# Shaping a minibinder against a periplasmic heavy metal sensor

The surface our binder covered was a largely helical face of a periplasmic heavy metal sensor from an unclassified Mesorhizobium, with hydrophobic side chains in the middle and charges at the edges. The binder was a 79-residue miniprotein that laid two helices across it.

Here is the target, possibly one domain of the full protein: MSPERFEAARAGRAELARLIAQDPLDRTAVEAQLSAVRTADIALRTRLEKAVIDFAQTLTQAERQILVEGLRGRGAMLRRLNSGNN

And here is the starting binder: PLSPSEEELERRREERKRRGLRQVQRIVDAVREILRRHEEAIANGDDTPEAREARRKVKAAARELFAALGETAADIPSS

Computed backbone of the complex, before any changes:
Amino acid sequence: MSPERFEAARAGRAELARLIAQDPLDRTAVEAQLSAVRTADIALRTRLEKAVIDFAQTLTQAERQILVEGLRGRGAMLRRLNSGNN
Amino acid sequence: PLSPSEEELERRREERKRRGLRQVQRIVDAVREILRRHEEAIANGDDTPEAREARRKVKAAARELFAALGETAADIPSS
């Protein structure tokens, strides 16, 4: 199994760990990397949530019930979407 | 420095990924069922301007949702 399937998420964390381990510690670089990882994750989550809401707005109430069944555990679904990795 | 077995860590990671893929699949299936109902209603019933407009809106929004799901699923490994 190729380790590259986790490369995107692991690369962001690995780069952060690498920067933290440097001597001397480059605080600015660490803060920038943390911000970039957080911003990218928030942007992905926001885009998905907006797309779900925009789709739901085109539906009848009966169709929204079908959508809700696909979402199953709506509160948990929204939290899982924003945590992606738990 | 890896005290726990790599197999245990990979099992936990794989389980989280399978859950994510199952969730995406359930959403995709629900969207496809809604789309199917729109096509069927037009084919079997009233092909009205209102029904065509509703289908158009639902299809366009579904396309955007599939695109967003694809971006999220790209971070989920194949199973």

On the binder's first helix, I27, A30, V31 and I34 covered a patch formed by target F55, L59, I66, L67 and L71, flanked by hydrogen bonds from binder Q23 and H38. On the second, V58, A61, A62 and L65 gathered around target F55, A68 and L69 met target L48, and E71 paired with target R47.

Every structure and binding outcome here was a prediction, with no affinity measurement behind it. Each mutant was made from the best design so far, the baseline, and compared with it. Mutations always refer to the binder.

## 1. R13P/K17L

R13P/K17L was a poorer predicted binder than the starting design. Neither position, both early in the first helix, held a steady target contact before or after, yet the pose shifted. Proline lacks the backbone hydrogen that a helix relies on, so a disturbed helix was a plausible cause, though K17L may have contributed.

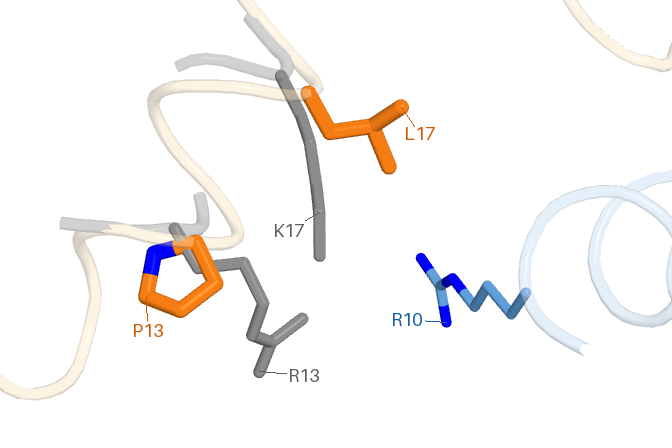
R13P/K17L near target R10, with the old binder laid onto the new pose, old side chains in gray, new ones in orange and target residues in blue. These views use one predicted model apiece and draw its polar contacts as dashes; only those that persist from model to model count as bonds in the text.

## 2. E14A/R16L

With E14A/R16L, predicted binding was about the same. Two charged residues on the first helix became nonpolar, and neither formed a lasting contact in either version. Farther along, binder E64 gained a salt bridge to target R47, and binder E71 and D75 settled against target L44, without evident benefit.

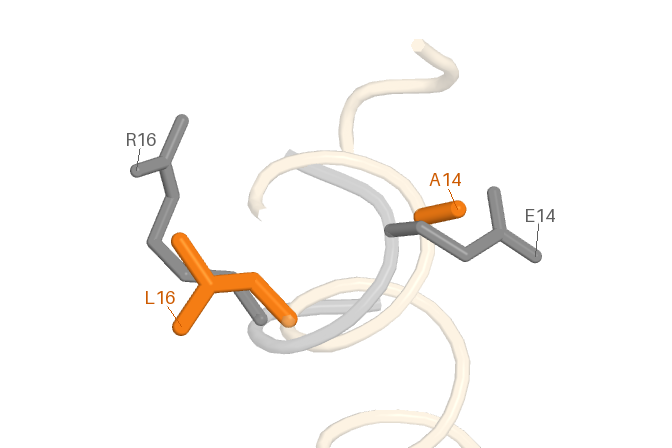
E14A/R16L, with the old binder laid onto the new pose and no target residue near enough to draw.

## 3. R16E/K57E

R16E/K57E left computed binding essentially unchanged. Position 16 stayed clear of the target. On the second helix, K57 had rested against target T58, which the glutamate only grazed. Since both charges could be reversed together, neither seemed essential.

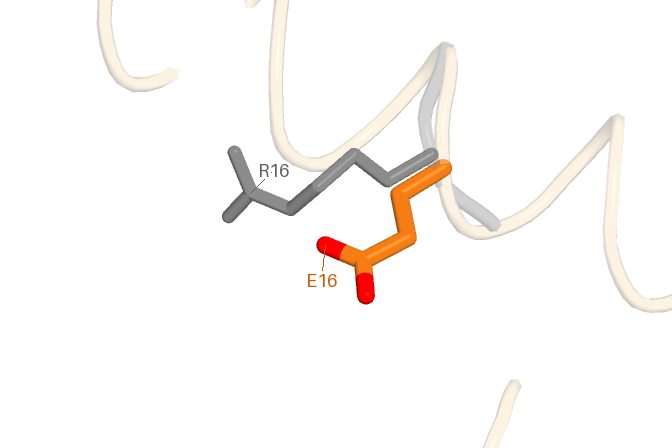
R16E, with the old binder laid onto the new pose and no target residue within drawing range.

## 4. H38R/V58A

H38R/V58A ranked level with the baseline. Binder H38 had hydrogen-bonded to target E63; arginine made a salt bridge there and also reached the backbone of target T58. Meanwhile, alanine gave up most of V58's packing against target F55, T58 and L59. A polar gain may have offset a hydrophobic loss, or both may have mattered little.

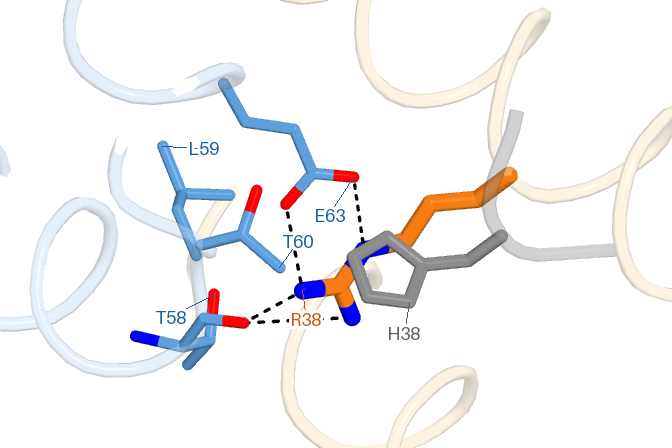
H38R beside target T58, L59, T60 and E63.

## 5. A30S/L69M

By the model, A30S/L69M was about as likely to bind as the baseline. Serine kept the alanine's contact with target I66 and added hydrogen bonds to the backbone of target I66 and G70. Methionine only brushed target L48, where leucine had packed. A small polar residue evidently fitted at position 30.

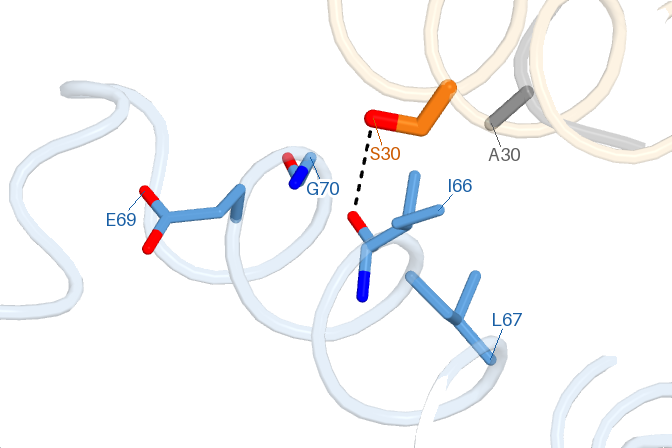
A30S with target I66, L67, E69 and G70.

## 6. A30I/V31W

For A30I/V31W, computed binding went down sharply. Binder A30 had sat against target I66 and V31 against target F55, but the mutant could not be placed with confidence, so its contacts were unknown. Enlarging neighboring residues in the center probably overfilled the interface, although either mutation could have been responsible.

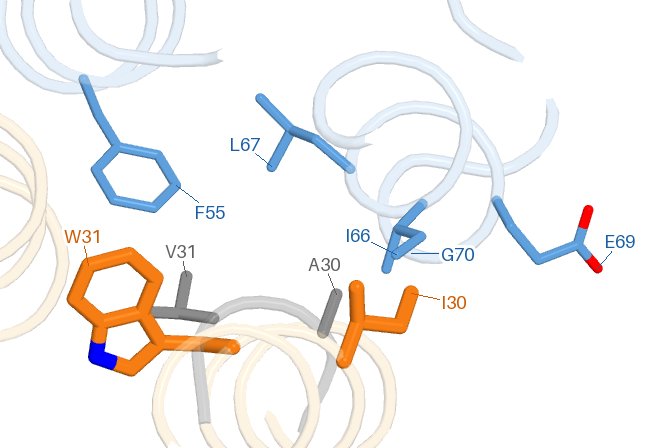
A30I/V31W laid onto the earlier design's pose, with target F55, I66, L67, E69 and G70.

## 7. A30V/L69R

A30V/L69R was a far poorer predicted binder. The pose shifted: valine met target L67 and G70 instead of I66, and binder I34 lost its hold on target E63 and I66. Arginine hardly reached target L48, leucine's former partner. A branched side chain may have wedged the helices apart at position 30, but a charge beside a hydrophobic patch was equally suspect.

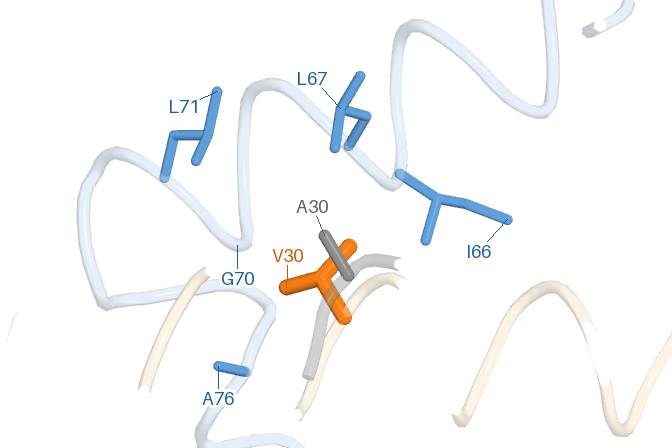
A30V with target I66, L67, G70, L71 and A76, the old binder laid onto the new pose.

## 8. R26Y/R37F

Predicted binding held steady with R26Y/R37F. Binder R26 had only skimmed target G70 and R72, whereas tyrosine lay along the glycine-rich stretch of target G70, G73, R74 and G75. Phenylalanine took over R37's contact with target I66. The first helix accommodated both rings, but the added contact brought no net reward.

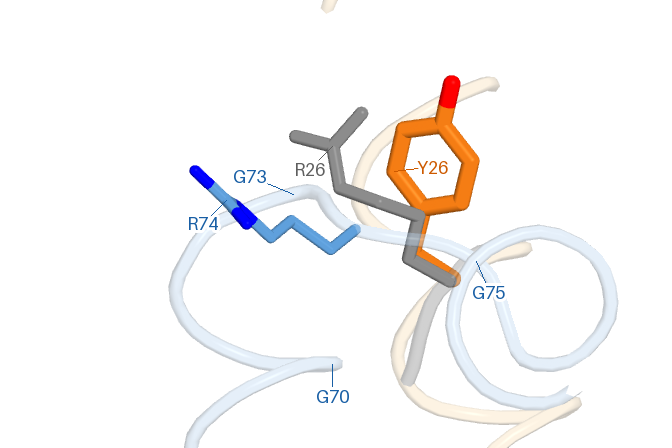
R26Y against target G70, G73, R74 and G75, with the old binder laid onto the new pose.

## 9. V28I/P77A

V28I/P77A ranked better and became the baseline. Neither position had a steady target contact, before or after. The differences lay toward the binder's tail, where E71 and D75 packed against target L44 and S78 hydrogen-bonded to target R13. Removing proline may have let the end of the second helix settle onto the target, though a contribution from V28I could not be excluded.

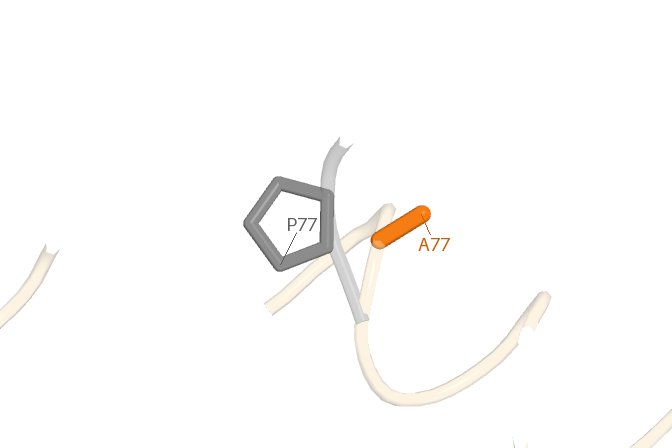
P77A, with the old binder laid onto the new pose and no target residue close enough to show.

## 10. Q23E/A68N

Predicted binding was weaker with Q23E/A68N. Binder Q23 had hydrogen-bonded to the backbone of target G70, L71 and R74, and glutamate kept none of this. Unlike glutamine, it cannot normally donate a hydrogen bond to a carbonyl, which could explain the loss. Asparagine also put a polar group against hydrophobic target L48 and A51, where alanine had met R47 and L48.

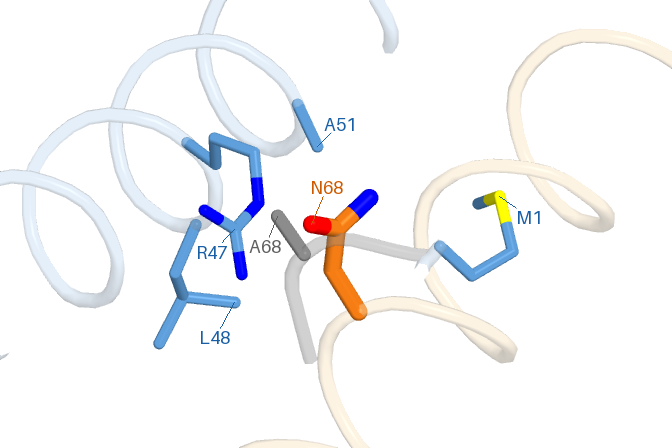
A68N among target M1, R47, L48 and A51.

## 11. R26A/A30N

R26A/A30N made no appreciable difference to computed binding. Position 26 remained barely in contact. Asparagine traded A30's packing on target I66 for L67 and hydrogen-bonded to the backbone of target I66, L67 and E69. Like serine, it may have fitted because it could engage the nearby backbone.

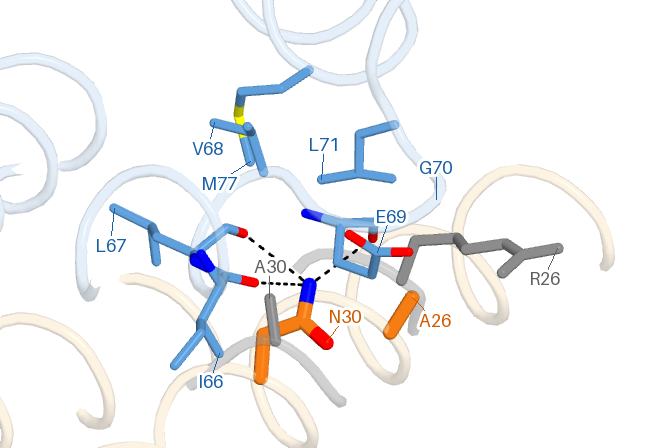
R26A/A30N with target I66, L67, V68, E69, G70, L71 and M77.

## 12. I27H/R37Q

The model judged I27H/R37Q much less likely to bind. Binder I27 had packed against target L71 and R37 against target I66; neither replacement held a contact, and the binder adopted a different pose. Position 37 had already accepted phenylalanine, so both sites may have needed nonpolar surface, which arginine's long stem can supply.

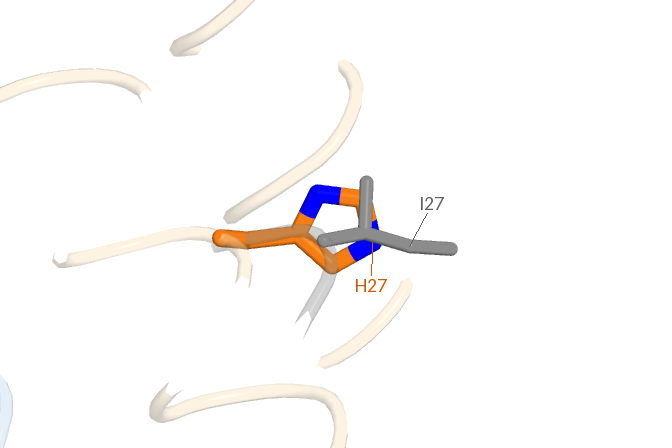
I27H, with the old binder laid onto the new pose and no target residue near enough to appear.

## 13. I27F/A74Q

I27F/A74Q was neither a better nor a poorer predicted binder. Phenylalanine kept the isoleucine's contact with target L71 and extended to target V52 and L67, while binder A30 slipped off target I66. Glutamine met target M1 and F6, as A74 had. Position 27 thus had room for a ring, suggesting that any trouble with histidine came from polarity more than size.

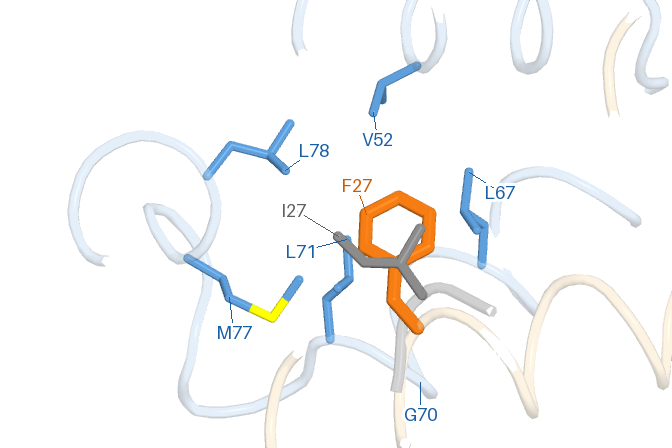
I27F among target V52, L67, G70, L71, M77 and L78.

## 14. R26A/L69F

Computed binding went down with R26A/L69F. Alanine touched target G73, and phenylalanine added target V52 to leucine's contact with L48. However, binder A68 left target L48, and binder E71 lost target L44 and its salt bridge to target R5. R26A had been tolerated alongside A30N, so the likelier cause was the bulky ring displacing its neighbors.

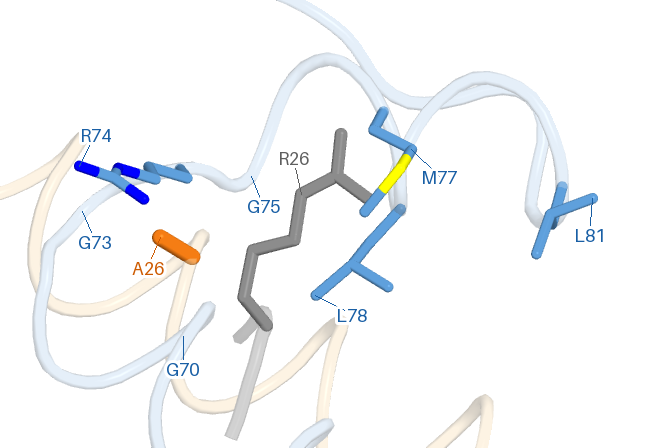
R26A near target G70, G73, R74, G75, M77, L78 and L81.

## 15. R26S/E33L

R26S/E33L was a better predicted binder and took over as the baseline. Where arginine had barely made contact, serine hydrogen-bonded to the backbone of target G70, R74 and G75. Leucine, replacing a glutamate with no steady partner, packed against target I66, L81 and N82. Between them, binder D29 gained a salt bridge to target R79.

Both changes made chemical sense, since glycines leave backbone accessible to a small hydroxyl and leucine extended the hydrophobic patch. Their separate contributions remained unknown.

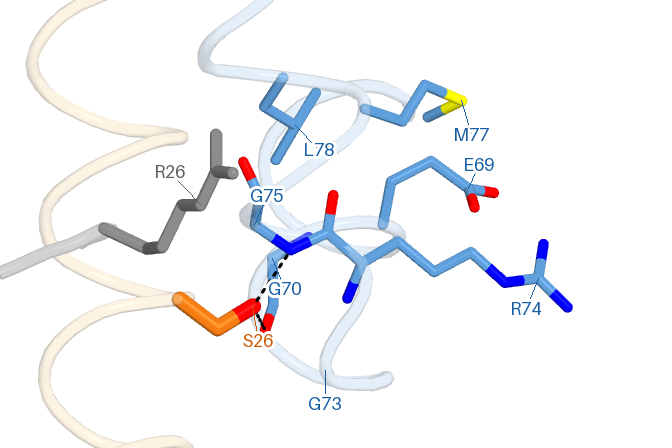
R26S with target E69, G70, G73, R74, G75, M77 and L78.

## 16. R32N/E71M

R32N/E71M ranked about the same as the new baseline. Position 32 just grazed target N82 in both forms. Methionine gave up E71's salt bridges to target R5 and R47 but packed against target F6, L44 and R47. Binder E64 picked up the pairing with target R47, perhaps compensating.

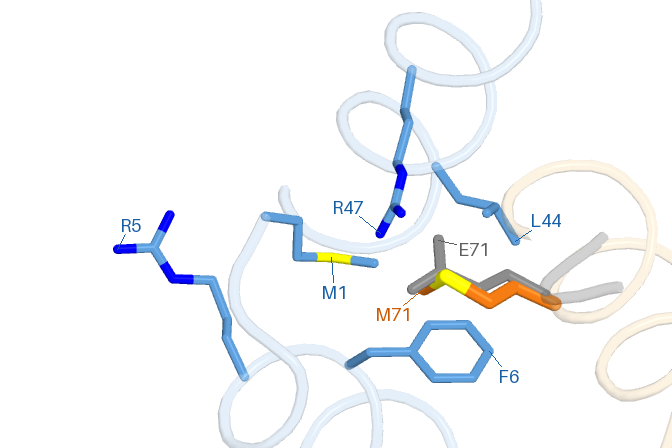
E71M among target M1, R5, F6, L44 and R47.

## 17. E71A/S78E

With E71A/S78E, predicted binding again stayed level. Alanine lost the salt bridges and most of the packing at position 71, and binder E64 once more paired with target R47. At the tail, glutamate lay against target R10, abandoning S78's contact with target F6 and its hydrogen bonds to target R13. These peripheral contacts appeared to be replaceable.

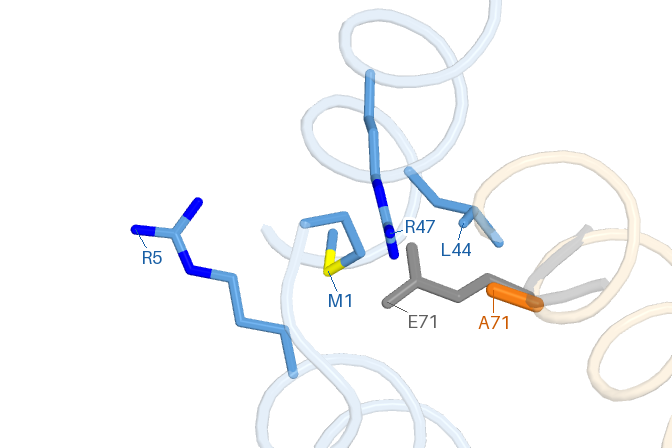
E71A near target M1, R5, L44 and R47.

## 18. L65Q/A67F

Predicted binding was far weaker for L65Q/A67F. Binder L65 had packed against target A51, V52 and F55; glutamine lost V52 and brought an amide into that nonpolar patch. Binder E71 also lost its salt bridges to target R5 and R47. Position 67 had no steady contact in either form, making L65Q the more natural suspect, though an indirect effect of the phenylalanine was possible.

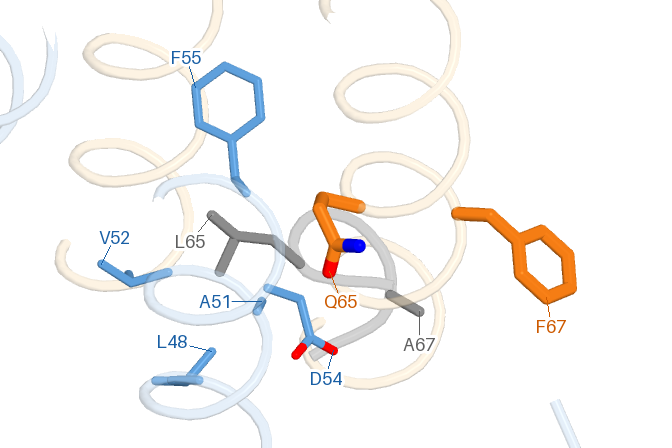
L65Q/A67F with target L48, A51, V52, D54 and F55.

## 19. A67G/E71D

A67G/E71D was more likely to bind, by the model, and became the baseline. The shorter aspartate kept the salt bridge to target R47, lost the one to R5 and gained a hydrogen bond to target S2. Glycine lightly touched target R47, which alanine had not steadily contacted, while binder E64 and A68 also engaged that arginine.

Smaller side chains may have let the helix sit more snugly. Still, the E64 and A68 contacts had appeared in mutants with no gain, so the contacts explained this result only partly.

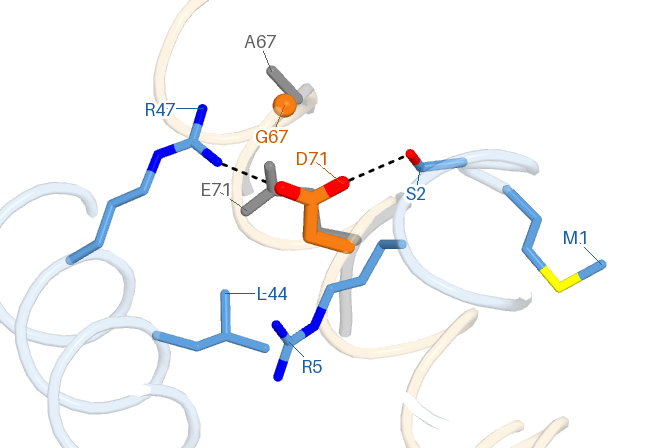
A67G/E71D with target M1, S2, R5, L44 and R47.

## What the predictions favored

The best design carried V28I/P77A, R26S/E33L and A67G/E71D. It ranked far better than the start, with a confidently predicted interface.

Its sequence was: PLSPSEEELERRREERKRRGLRQVQSIIDAVRLILRRHEEAIANGDDTPEAREARRKVKAAARELFGALGDTAADIASS

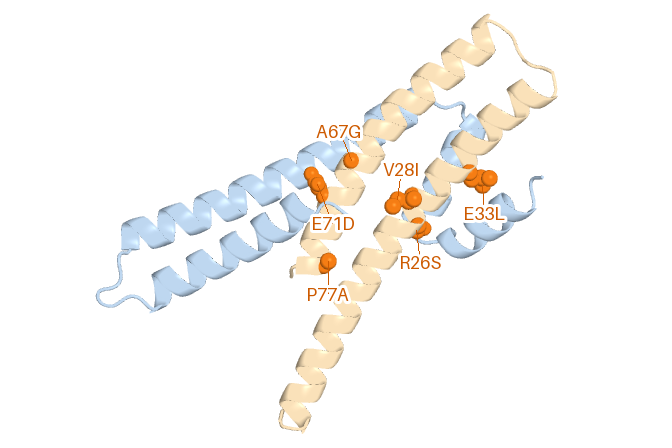
The whole final complex, with the target in pale blue, the binder in pale orange and side chains that differ from the start as orange spheres.

The predictions favored a closely fitted hydrophobic center. Binder V31, I34, V58, A61, A62 and L65 surrounded target F55, with a nonpolar residue at binder 27 against target L71 and leucines at binder 33 and 69 against target I66 and L48. Position 30 suited alanine, or a small polar residue able to bond to the target backbone.

Around that center, they favored hydrogen-bond donors at binder 23 and 26 for the target's glycine-rich stretch, and a partner at 38 for target E63. Acidic residues at binder 29, 64, 71 and 75 complemented target R79, R47 and R5, although the charge at 71 was dispensable. A proline-free tail lay along target F6 and R13.

Because mutations came in pairs, the warnings were inferences. The predictions argued against proline within a helix, branched or bulky replacements at binder 30 and 31, glutamate at 23, arginine or phenylalanine at 69, and polar side chains at 27, 65 and 68, where the target offered a nonpolar surface.